Editing a Minibinder Against a Paenibacillaceae mRNA Interferase

The surface that this minibinder covers on its target, an mRNA interferase from Paenibacillaceae, is built from strands and their neighboring loops. It offers a mixture of aromatic, aliphatic, polar and positively charged side chains. All structures and binding outcomes described here are computed, not measured in a laboratory.

The target sequence is: MAQIIDWLQTERTIQRGELYLCDLPAERGSVQSKYRPVIILQNNTGNRHSPTTLIAPLTRQNKPLPTHVHLREGIAGLLYDSHVLCEQIRTIDKSCLAKYIGKIDFDTEEFRNIEKSILISLGFK

The starting binder, 79 residues long, is: DIEKLIQKIANLLKELLPLDEEKAKKLMDQFFALVYMYWEIEDDDDDDDDDDDEEAYKKAKKLFKKLFKKVKKALKAAQ

The binder's first helix lies against target W7, Q32 and Y35. Its second helix runs from target W7 and K99, across L21 and Y35, to T59, R60 and Y80. Each step edits the best design so far, called the reference, and is compared with it. Edits are carried forward only when they improve on the reference.

The first step combines E40L and D45L. Binder E40, in the second helix, lies against target R60 and Y80, making a salt bridge and a backbone hydrogen bond to R60, while loop residue D45 grazes target Q61. It seems from the prediction that this variant binds far less strongly than the reference. L40 keeps the packing and hydrogen bond but not the salt bridge, the binder shifts, and its Y36 and W39 lose target Y80. The shift may explain the loss, though neither edit can be blamed alone.

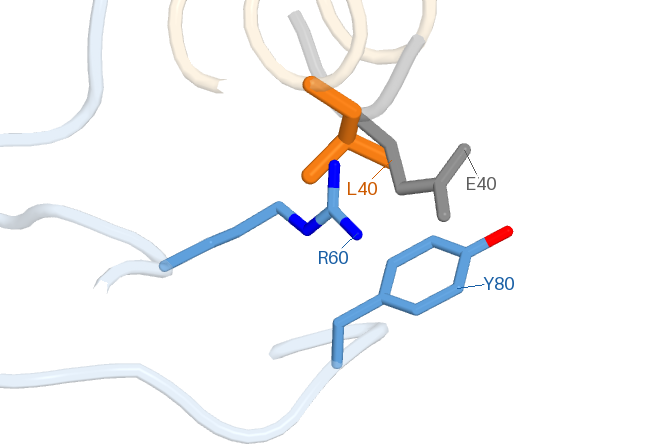
E40L beside target R60 and Y80, with the old side chain gray, the new one orange and target residues blue. Here and below, any dashes link polar atoms that lie close in one sampled model; the text follows the consensus of the predictions, so the two can differ.

The next edit, D53K, reverses a charge in the binder's third helix, where D53 has no lasting contact with the target. In this binder, D53K is predicted to leave binding about the same. The lysine finds no steady partner either, which probably explains the tolerance.

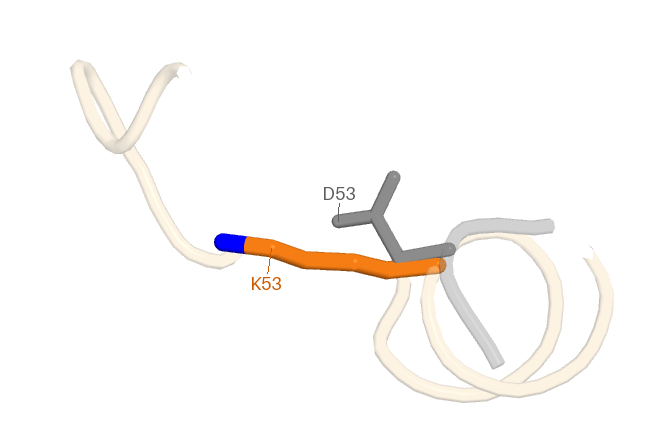
D53K, with no target residue near enough to be drawn.

V35E changes a second-helix valine that rests on target L21 and Y35. Per the model, V35E probably lowers affinity sharply. The binder can no longer be placed on the target with confidence. A likely reason is that a carboxylate pressed against leucine and an aromatic ring gives up water without gaining a compensating charge.

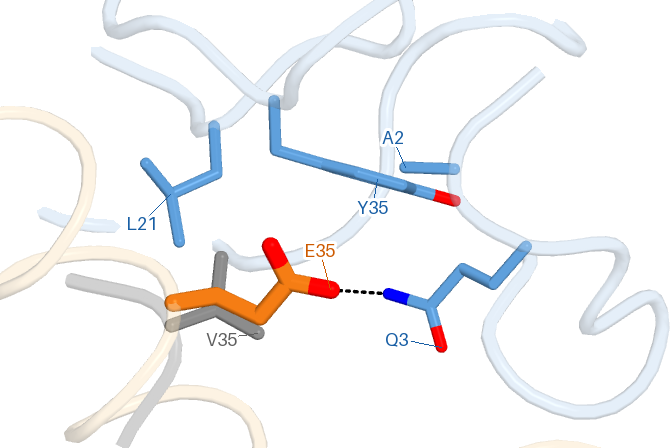
V35E with target A2, Q3, L21 and Y35.

E42H replaces a second-helix glutamate that forms a salt bridge with target K34. The variant's predicted affinity is maintained. Histidine lies against the same lysine, suggesting that the ion pair is dispensable or that packing makes up for it.

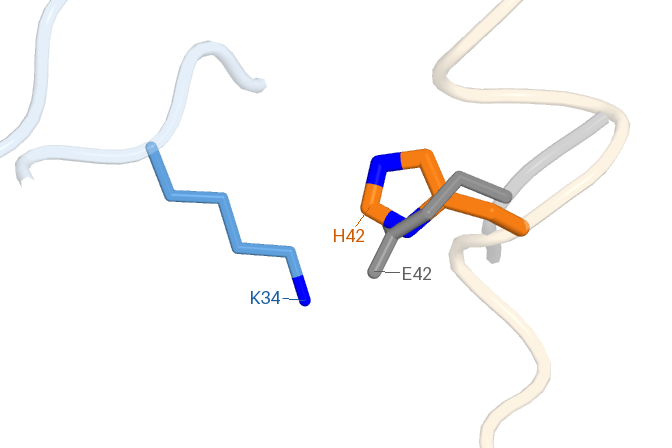
E42H beside target K34.

In the first helix, A10M lengthens a small side chain that sits against target W7. It seems that the modelled variant binds about as strongly as the reference. Methionine only brushes target Y35, and binder E42 gains packing on target K34. The extra length apparently finds no pocket to fill.

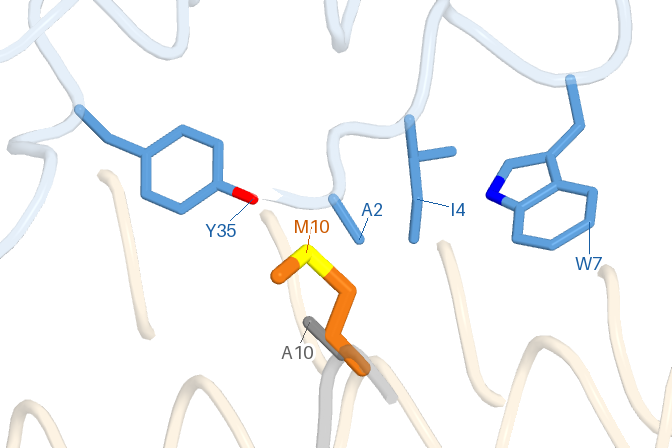
A10M with target A2, I4, W7 and Y35.

F31Y and F32Q together alter neighbors in the second helix. Binder F31 only grazes target Y35, whereas F32 nestles among target W7, L21, Y35, A98 and K99. In this binder, the pair is predicted to reduce binding greatly. No reliable bound arrangement emerges. A polar amide is plausibly a poor substitute for a ring in such nonpolar surroundings, but this step cannot separate the two edits.

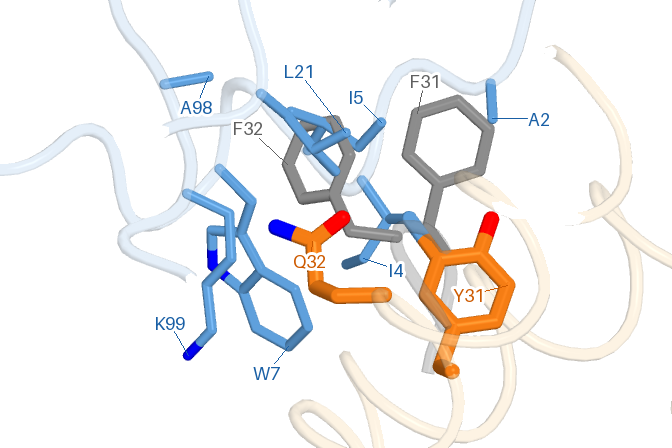
F31Y and F32Q with target A2, I4, I5, W7, L21, A98 and K99.

K14F replaces a first-helix lysine in faint contact with target I5 and W7. Per the model, K14F probably lowers affinity. The new ring meets target Q3 and the binder shifts. Its L17 gains target W7 and its E42 packs against target K34, but its F32 loses W7. The added contacts may come at the price of a more valuable one.

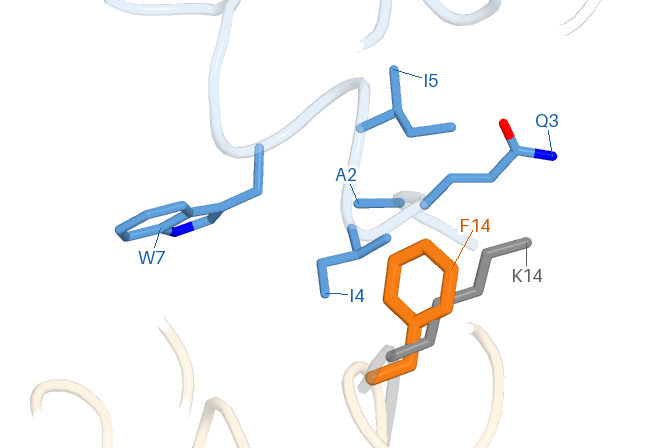
K14F with target A2, Q3, I4, I5 and W7.

D29W and E42Q remove two acids from the second helix, where D29 forms a salt bridge with target K99 and E42 with target K34. The variant's computed affinity decreases. W29 makes no lasting contact, and Q42 only skims target K34 and Y35. Binder F32 also loses target Y35, and binder D43 its hydrogen bonds to target T59 and R60. Since E42H is tolerated, suspicion falls on D29W, although glutamine need not behave like histidine.

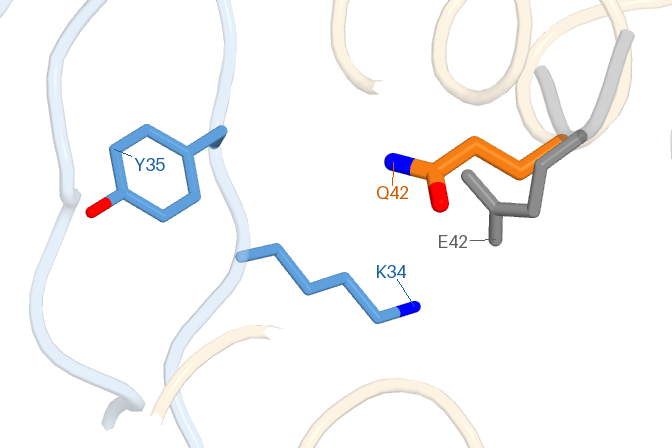
E42Q beside target K34 and Y35.

F31Y now comes alone, adding a hydroxyl to the binder ring that grazes target Y35. It seems from the prediction that this variant binds far less strongly than the reference. Its placement is again uncertain, so the earlier paired loss cannot be assigned to F32Q. The hydroxyl may lack room or a hydrogen-bond partner, but the slight original contact does not explain so large an effect.

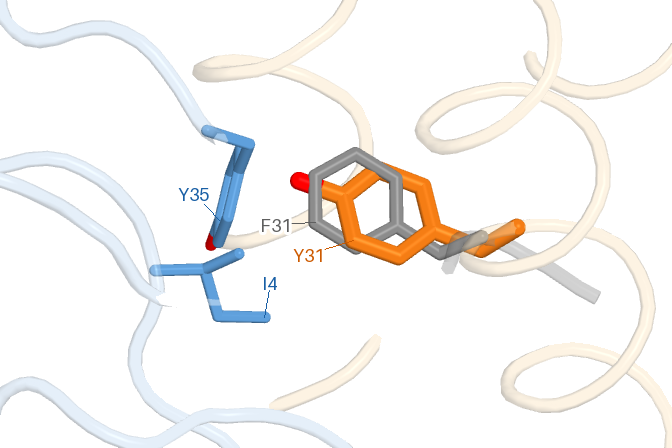
F31Y beside target I4 and Y35.

D44G removes a side chain from the loop after the second helix, where D44 lightly touches target Q61. In this binder, D44G boosts predicted binding, and the variant becomes the reference. Glycine makes only glancing contact with target R60 and Q61, which hardly accounts for the gain. It may let the backbone turn more easily, or ease repulsion within a long acidic stretch.

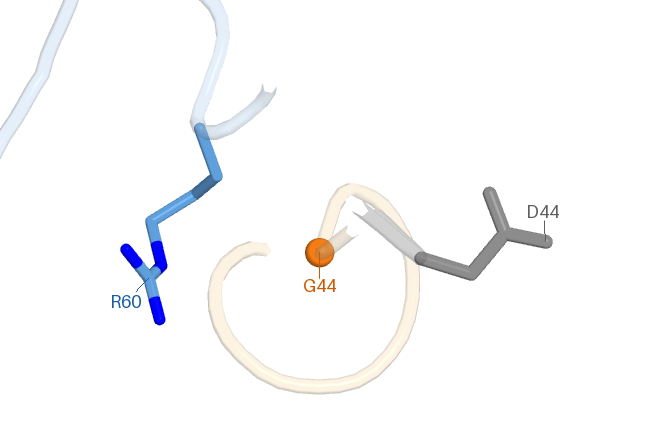
D44G beside target R60.

The next step pairs E22K and V35A in the second helix. Binder E22 has no steady partner on the target, and V35 rests on target Y35. Per the model, the pair probably boosts affinity, so both edits join D44G in the reference. K22 makes no lasting contact, while A35 keeps target Y35. Binder F31 now settles on that ring too, and binder Q7 gains hydrogen bonds to target S33, including its backbone. The smaller alanine may let the helices seat more closely, though neither edit is tested alone.

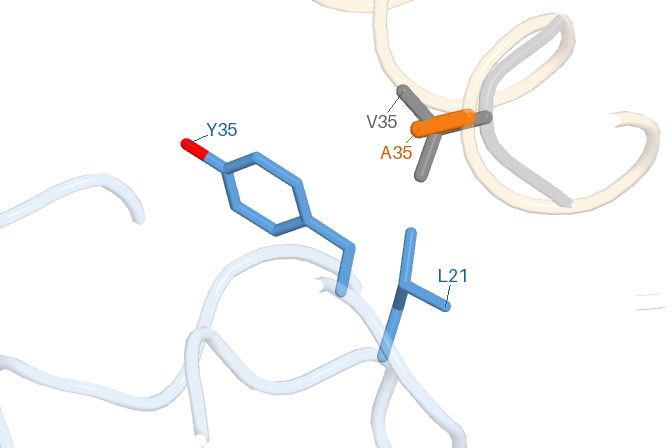
V35A beside target L21 and Y35.

E3A trims a first-helix glutamate that, in the current reference, only skims target Q32 and K34. The variant's expected affinity is maintained. Alanine still brushes Q32, so the acid probably contributes little at this edge.

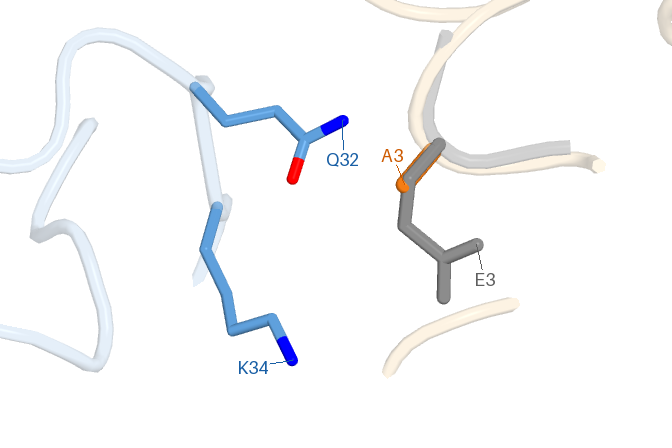
E3A beside target Q32 and K34.

K4E reverses the charge of the adjacent binder residue, which just reaches target Q32. It seems that the modelled variant binds about as strongly as the reference. Glutamate makes the same faint contact, as might be expected of a position facing mostly water.

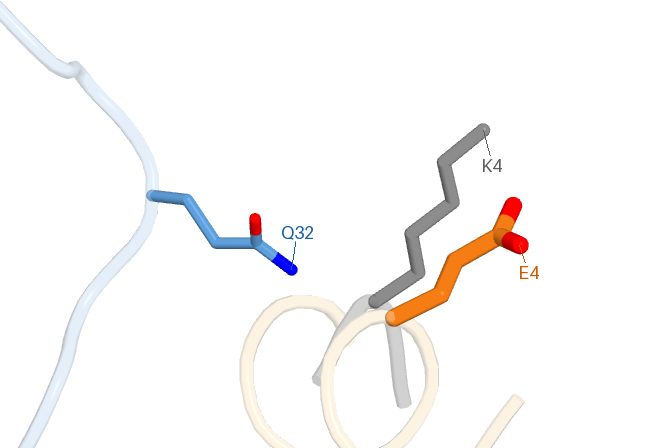
K4E beside target Q32.

F32L puts an aliphatic side chain in place of the binder ring lodged among target W7, L21, Y35, A98 and K99. In this binder, F32L greatly reduces predicted binding. Leucine keeps all those partners except W7. Hydrophobic character alone appears insufficient, and the reach and flat face of phenylalanine may be needed to engage the tryptophan.

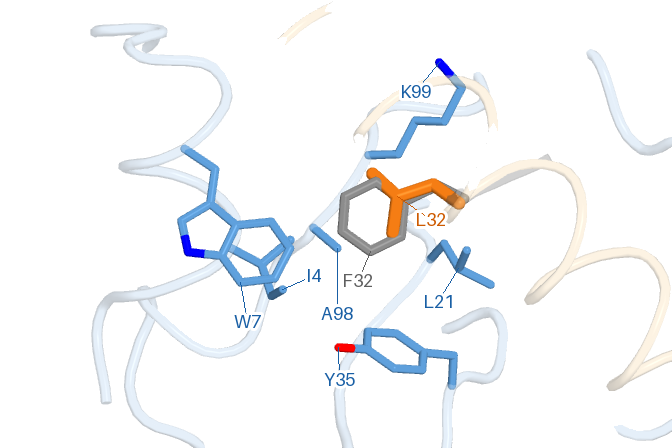
F32L with target I4, W7, L21, Y35, A98 and K99.

L13W enlarges a first-helix leucine that lies against target W7. Per the model, L13W probably lowers affinity by a wide margin. The new ring touches target I4 and W7, and binder K25, M28 and F32 gain target W7, I4 and L8, respectively. However, binder I6 leaves target Y35, and binder Q7 loses its hydrogen bonds to target S33. The added bulk may lever the start of the helix away.

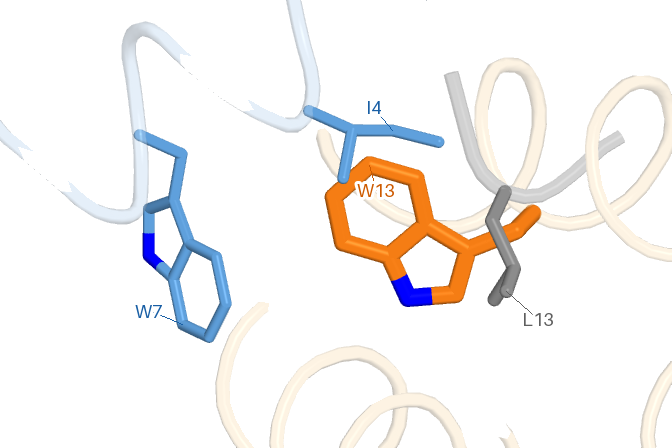
L13W beside target I4 and W7.

K14E reverses the charge of a binder lysine that now rests on target I5. The variant's predicted affinity decreases steeply. Glutamate lies against target M1 and A2, and binder K25 gains target W7, but binder L13 loses W7 and binder Q7 loses its bonds to target S33. As with K14F, contacts around the target's amino-terminal segment rearrange, suggesting that lysine helps preserve a favorable fit there.

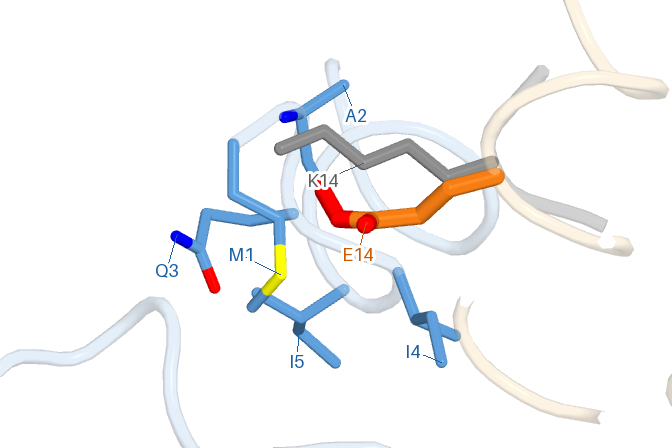
K14E with target M1, A2, Q3, I4 and I5.

E40A shortens the binder glutamate that lies against target R60 and Y80 and forms a salt bridge with R60. It seems from the prediction that this variant binds more strongly than the reference, and the edit is kept. Alanine touches Y80 and makes a backbone hydrogen bond to R60, although binder Y36 loses target I101 and binder W39 loses target Y80. A small, helix-favoring residue may seat the backbone well enough to outweigh the salt bridge. The earlier loss with E40L could therefore reflect leucine's bulk, the accompanying D45L or the different reference.

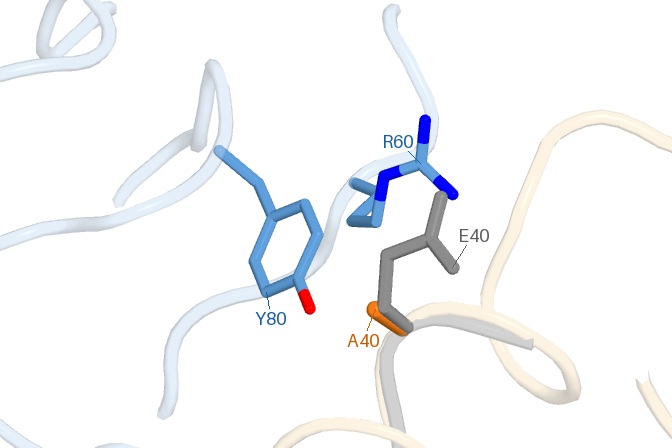
E40A beside target R60 and Y80.

The best design overall carries E22K, V35A, E40A and D44G. Its interface is modelled with confidence, and it is predicted to bind far better than the start.

Its sequence is: DIEKLIQKIANLLKELLPLDEKKAKKLMDQFFALAYMYWAIEDGDDDDDDDDDEEAYKKAKKLFKKLFKKVKKALKAAQ

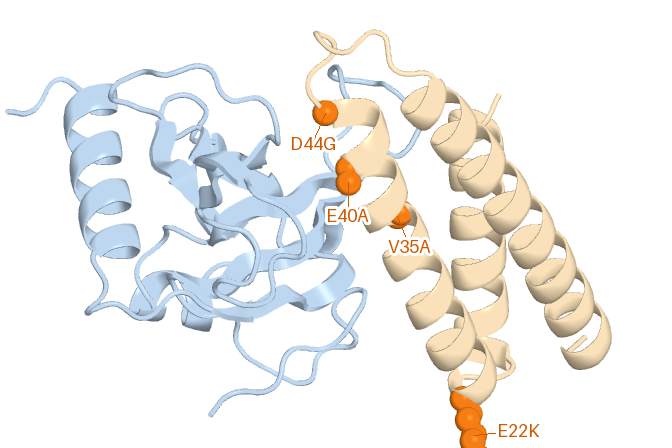
The whole final complex, with the target pale blue, the binder pale orange and side chains that differ from the start as orange spheres.

Against this target, the predictions favor a nonpolar second-helix face led by aromatic side chains. Binder F32 spans target W7, L21, Y35, A98 and K99, and binder F31, without a hydroxyl, rests on target Y35. Binder Y36 covers target L21, P37, L79 and Y80, while binder W39 covers target R36, P37, T59 and R60, though neither is tested by an edit. Among these rings, small side chains appear to suit binder positions 35 and 40, and glycine suits loop position 44.

Around this core, the favored design keeps binder I6 on target Y35, binder L13 on target W7, and lysine at position 14. Hydrogen bonds join binder Q7 to target S33 and binder D43 to target T59 and R60, and a salt bridge joins binder D29 to target K99. Binder positions 3, 4, 10, 42 and 53 tolerate the substitutions tried. The predictions argue against an acid at binder position 35, tyrosine at 31, leucine at 32, tryptophan at 13, and phenylalanine or glutamate at 14. More broadly, they favor a close fit of the existing core over larger side chains that gain new contacts while disturbing established ones.